Reading a nanobody interface, one replacement at a time

A tryptophan, the largest of the standard side chains, sits in a mostly helical patch of this target, a bacterial excinuclease ABC C subunit domain protein. The binder is a nanobody with three variable loops, CDR1 to CDR3. All structures and binding effects here come from computation, and none has been measured.

Target: MSPRRDWNVYMIRCTDGSLYTGIATDVQRRFREHRSGGVRAAKYFRGHHPEGIVFSRKVGSRRSALMVEAKIKKASKQVKEALIADPPLIDPWMPTGCKG

Starting nanobody: QVQLQESGGGLVQAGGSLRLSCAASGSSVSDNFTGWYRQAPGKEREFVATIFSDGLILYADSVKGRFTISRDNAKNTVYLQMNSLKPEDTAVYYCAVWEFRRRRRRRAIFYWGQGTQVTVSS

Computed backbone of the complex, before any changes:
């Protein structure tokens, strides 16, 4: 297994219907950390219980993943829900080499 | 009841242009996600161009720079201007409206038109 992995952007649905956006090299592991409620969980989850991963996309470098994350975070709830329902809508925000 | 009526499709030579229209009733194009999707034979339906209630516009990479989506809120109509058409643009084009419901459980419902054929000959 390579010691270096591509970064992904992801969204987690919470039980109250809210969405959390983040980046990680291993989205499943990061979700487990958030769900555990320990010191590694994002502070957002102190008030919002994570229910499941609803969006995940490989991006590449950490820098590129942060740029895509920022676009998703600035987007309206309608746009975030559209990305979940039709994931290819994110393609215009992806770096050229990651478009799929 | 939401109804979507596409028009403007047809046969055109490569390099040519077409303008598609989608008249909506029963749903507001200004309040919802609206856009155009296409499906070529043997392929999955893919997004082409979308416009959101806040005015954000997204294009598939394959059409960026050649296609322009717009809407006329007074006519409750969405348009797709297609320029520099290529044979690979041949598909049935569908108008879509996605209503984000504010009911107890948030569920989005996609409404689709009947489709209009666009055929680009080489």
């Amino acid at each position: 297994m390579s010691p270096r992995r591509d970064w992904n952007v992801y969204m987690i649905r919470c039980t109250d219907g809210s969405l959390y956006t983040g980046i990680a090299t291993d989205v499943q592991r990061r979700f487990r950390e958030h769900r555990s409620g320990g010191v590694r969980a994002a502070k957002y989850f102190r008030g919002h219980h994570p229910e499941g991963i609803v969006f995940s996309r490989k991006v590449g470098s950490r820098r590129s993943a942060l740029m895509v994350e920022a676009k998703i975070k600035k987007a309206s709830k309608q746009v975030k829900e559209a990305l979940i329902a039709d994931p290819p809508l994110i393609d215009p925000w992806m770096p050229t080499g990651c478009k799929g | 009841q939401v109804q979507l009526q596409e028009s403007g499709g047809g046969l055109v030579q490569a390099g040519g242009s077409l303008r598609l229209s989608c008249a909506a009733s029963g749903s507001s194009v200004s309040d919802n996600f609206t856009g155009w999707y296409r499906q070529a034979p043997g392929k999955e339906r893919e997004f082409v161009a979308t416009i959101f209630s806040d005015g954000l516009i997204l294009y598939a990479d394959s059409v960026k720079g050649r296609f322009t989506i717009s809407r006329d809120n007074a006519k409750n109509t969405v348009y797709l201007q297609m320029n520099s058409l290529k044979p690979e643009d041949t598909a049935v084009y569908y108008c879509a409206v996605w209503e984000f419901r504010r009911r107890r459980r948030r569920r989005a419902i996609f409404y689709w038109g009947q489709g209009t054929q666009v055929t680009v000959s080489s």

Numbering runs sequentially along each chain, without an antibody scheme. Each variant is made from the running best and compared with it, and replacements are always in the binder.

Q: What does R106T do in CDR3?

A: Predicted binding is about unchanged, so the starting design remains the running best. Arg106 lies near the target's similarly charged Lys77, while threonine only grazes target Arg13. Removing that possible repulsion brings no evident gain.

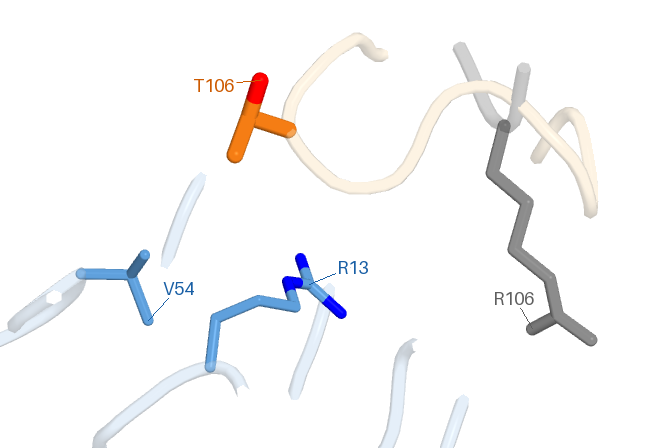
R106T near target Arg13 and Val54, with the old side chain gray, the new one orange and target residues blue. The close-ups each come from a single predicted structure, whose polar contacts are dashed; the discussion ignores those that don't recur across predictions.

Q: How does L58Y/Y59G fare in CDR2?

A: The calculation strongly disfavors it, and it is dropped. Leu58 rests against target Pro92 and Trp93, and Tyr59 skims Pro92. The variant has no reliable placement; a bulky ring at 58 or a flexible glycine at 59 could be responsible.

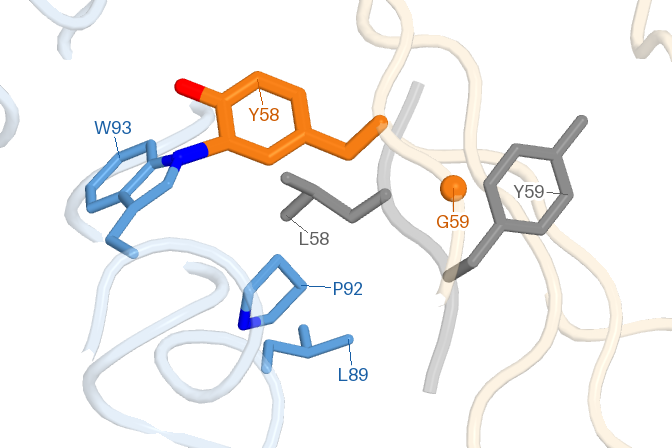
L58Y/Y59G with target Leu89, Pro92 and Trp93.

Q: What about L56R/Y59L, in the same loop?

A: It is far less likely to bind, by the model, and is set aside. Leu56 covers target Val79, a hydrophobic partner that may suit charged arginine poorly. Without a trustworthy pose, this cannot be separated from losing the Tyr59 ring.

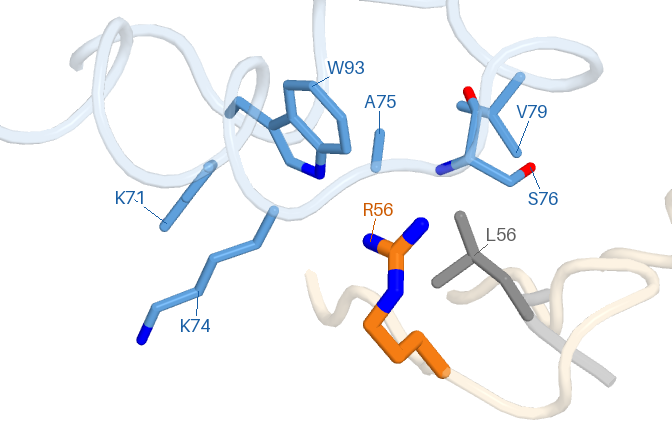
L56R with target residues including Ser76, Val79 and Trp93.

Q: What follows from D31E/F52Y, spanning CDR1 and CDR2?

A: It scores far below the running best, with no dependable pose. Asp31 brushes target Gln78, while Phe52 lies against Gln78, Val79 and Ala82. Tyrosine's hydroxyl may fit badly there, though the longer glutamate could also matter.

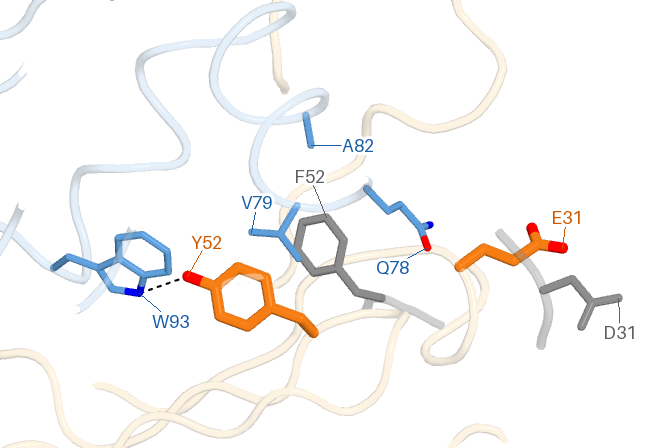
D31E/F52Y with target Gln78, Val79, Ala82 and Trp93.

Q: How does F33A/F100L, in CDR1 and CDR3, compare?

A: It is predicted to improve binding and becomes the running best. Phe33 contacts target Ala82 and Leu89, whereas alanine meets Gln78. Leu100 keeps the phenylalanine's contacts with target Lys77 and Glu81 and adds Gln78, while binder Thr50 leaves Leu89. Smaller side chains may let the helix settle closer, but neither replacement is isolated.

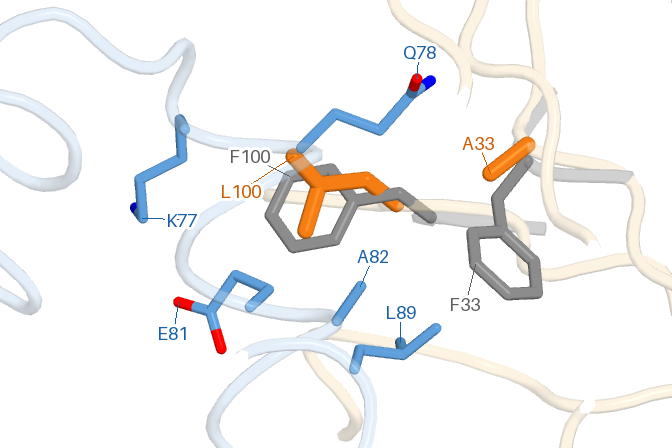
F33A/F100L with target Lys77, Gln78, Glu81, Ala82 and Leu89.

Q: What happens with L58F/Y59F in CDR2?

A: The pair is expected to hurt greatly and is discarded. Phe58 retains leucine's contacts with target Leu89, Pro92 and Trp93 and also reaches Val79. Position 59 still just skims Pro92. These contacts do not explain the drop.

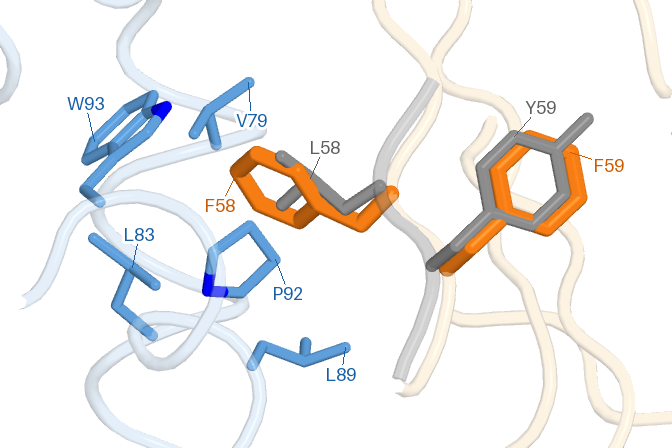
L58F/Y59F with target Val79, Leu83, Leu89, Pro92 and Trp93.

Q: Where does F52I/L100F lead?

A: It falls far below the running best in the calculation, and its pose is uncertain. Phenylalanine returns to 100, where leucine meets target Lys77, Gln78 and Glu81. The starting design accommodates that ring, so suspicion leans toward Ile52, which may not reproduce Phe52's flat contact with the helix.

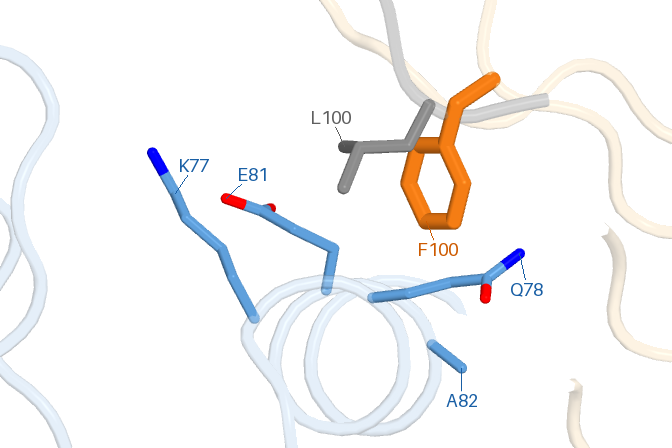
L100F with target Lys77, Gln78, Glu81 and Ala82.

Q: What is the effect of N32M/D54N, in CDR1 and CDR2?

A: The model finds binding much less likely and cannot place the variant reliably. Asn32 only brushes target Gln78, and Asp54 only brushes Ser76. Such light contacts leave the result unexplained, although these residues might shape their loops.

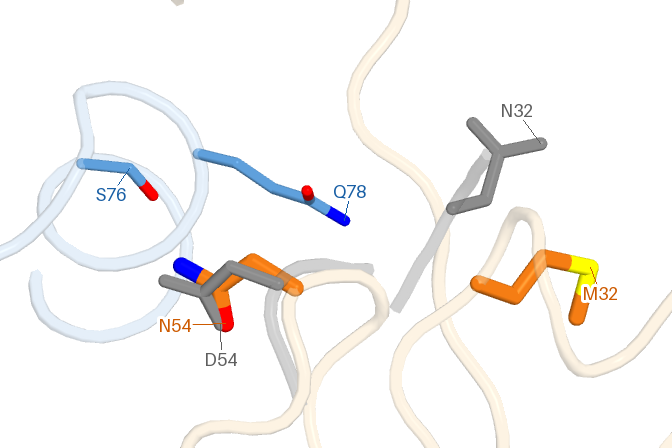
N32M/D54N with target Ser76 and Gln78.

Q: What does L58F do alone?

A: It is predicted to impair binding severely and is not kept. The ring again adds target Val79 to Leu89, Pro92 and Trp93, while framework Tyr37 loses its packing against target Asp86. Extra bulk may shift the binder, which would also fit the result with tyrosine here.

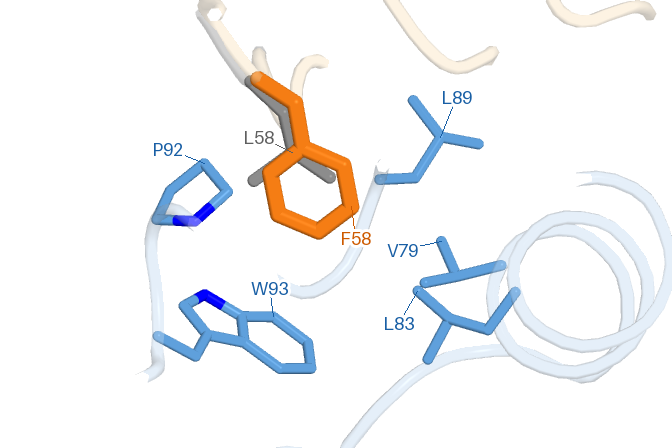
L58F with target Val79, Leu83, Leu89, Pro92 and Trp93.

Q: How does D31F/S53I turn out?

A: It is heavily disfavored by the calculation, with no credible pose. In the running best, both Asp31 and Ser53 form backbone hydrogen bonds with target Gln78, and serine adds a side-chain bond. Isoleucine lacks the hydroxyl, and either larger residue might crowd this polar spot.

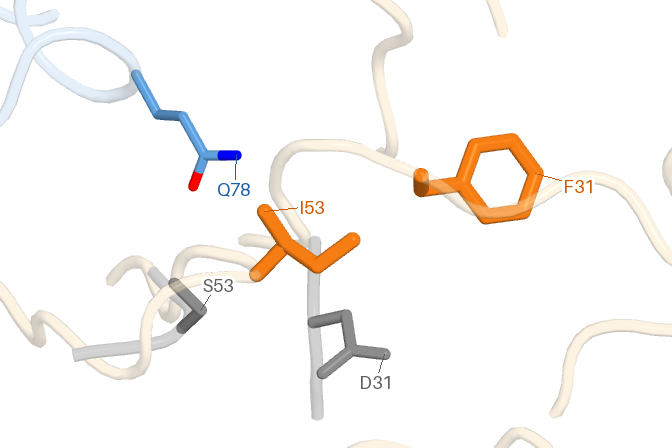
D31F/S53I with target Gln78.

Q: What about the CDR3 charge reversal R107E?

A: It scores about level and is not carried forward. Arg107 grazes target Arg13 and Glu81, glutamate finds no lasting partner, and binder Leu100 loses Gln78. Charge at 107 seems to matter little.

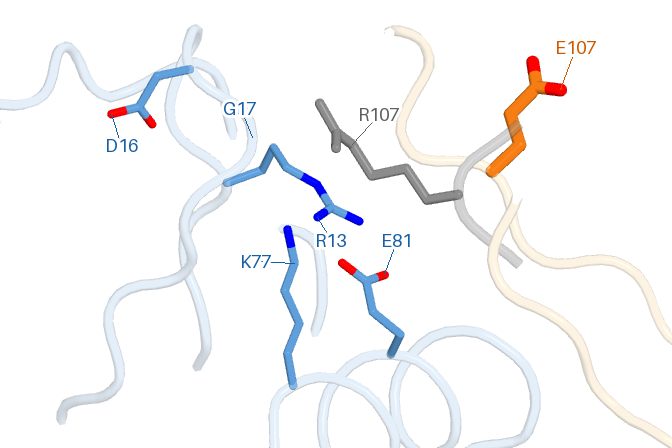
R107E with target Arg13, Asp16, Gly17, Lys77 and Glu81.

Q: What does F110L change in CDR3?

A: It is expected neither to help nor to hurt, so Phe110 stays. Leucine gives up the ring's contact with target Ala85. Binder Ala108 gains target Glu81 while binder Leu58 loses Leu89, shifts that may roughly balance.

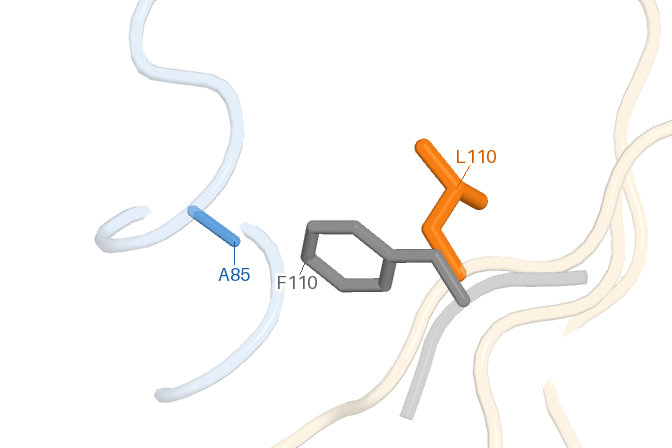
F110L with target Ala85.

Q: How does R106P/A108V fare in that loop?

A: The calculation favors it, making it the running best. Neither old residue has a stable contact at this stage. Pro106 now rests on target Arg13 and Gly17, and Val108 on Glu81 and Ala85. Binder Arg105 gains a salt bridge to target Glu51, though Leu100 loses Gln78. Proline's rigidity and valine's larger nonpolar surface could both contribute.

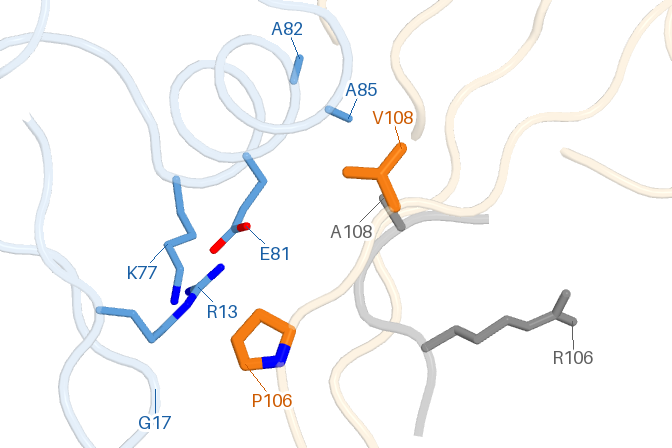
R106P/A108V with target Arg13, Gly17, Lys77, Glu81, Ala82 and Ala85.

Q: What does Y59F do alone?

A: Predicted binding hardly moves, and Tyr59 stays. Either ring skims target Pro92, and binder Arg102 gains contact with Lys77. The hydroxyl appears dispensable, supporting Phe58 as the cause of the L58F/Y59F result.

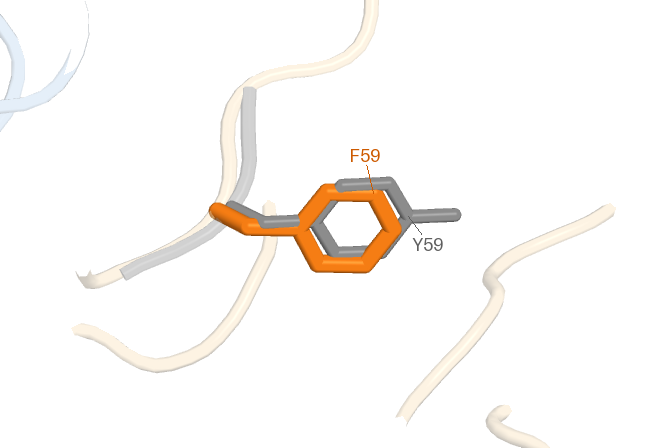
Y59F, with no target residue near enough to draw.

Q: How does W98L in CDR3 compare?

A: It scores above the running best and takes its place. Trp98 touches target Glu81, Ala82 and Ala85 in the starting design but by now has no steady partner. Leucine merely grazes Ala82, so the gain may come from shedding unused bulk.

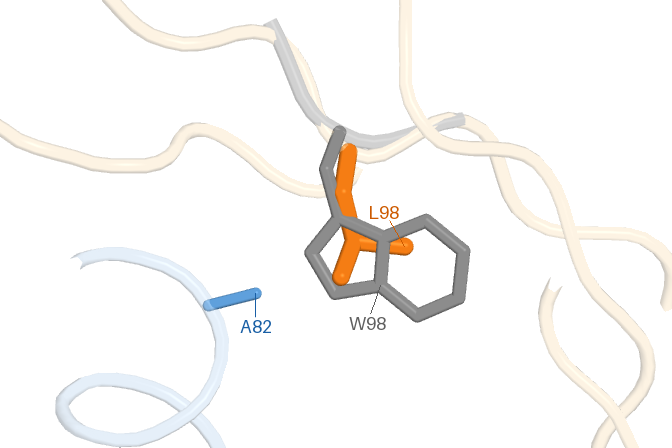
W98L with target Ala82.

Q: What comes of L98M/P106R?

A: It is about equally likely to bind, by the model, and is not adopted. Methionine grazes target Ala82 as leucine does. Arg106 loses proline's contacts, and the Arg105 salt bridge disappears, but binder Arg107 meets target Glu81 and the like-charged Arg13. Proline therefore seems optional here.

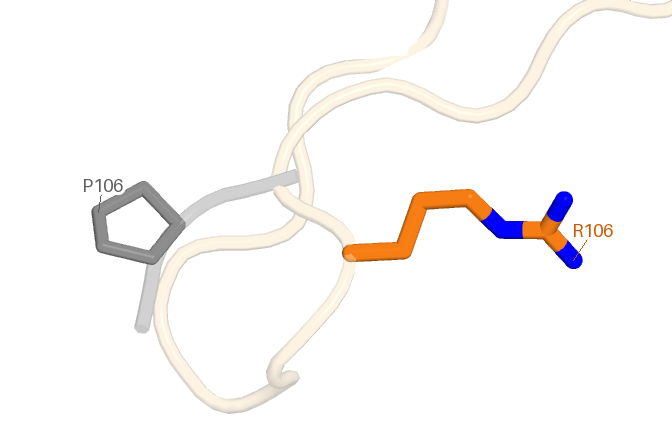
P106R, with no target residue near enough to draw.

The best design overall carries F33A/W98L/F100L/R106P/A108V. It scores far above the start, with a confidently predicted interface.

Final nanobody: QVQLQESGGGLVQAGGSLRLSCAASGSSVSDNATGWYRQAPGKEREFVATIFSDGLILYADSVKGRFTISRDNAKNTVYLQMNSLKPEDTAVYYCAVLELRRRRRPRVIFYWGQGTQVTVSS

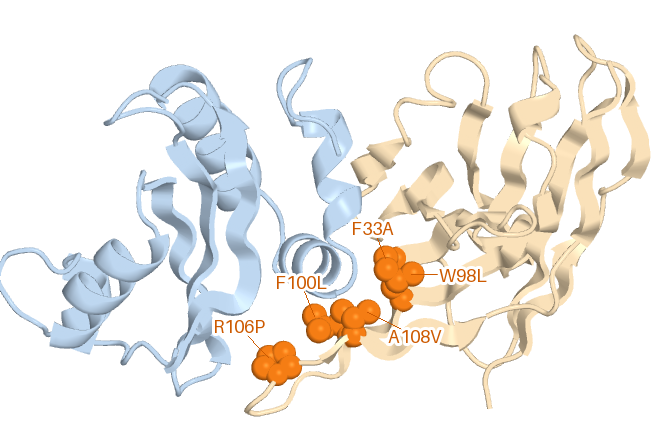
The final complex, with the target pale blue, the binder pale orange and side chains that differ from the start as orange spheres.

What does this target want? The predictions favor a closely fitted hydrophobic center: binder Phe52 and Leu56 over target Val79, and Leu58 and framework Phe47 against Leu89 and Pro92, with Leu58 reaching Trp93. Polar contacts surround it, from binder Asp31 and Ser53 to target Gln78, Tyr37 to Asp86, and Asp61 to Lys99. Along the helix from target Lys77 to Ala85, the model prefers modest nonpolar side chains: Leu98, and the pairs Ala33 with Leu100 and Val108 with Pro106. Positions 106, 107 and 110 look tolerant.

The clearest thing to avoid is an aromatic ring at 58. Changes at 31, 32 and 52 to 54, and arginine at 56, also fare badly in the calculation, though only in pairs, so their individual costs remain uncertain.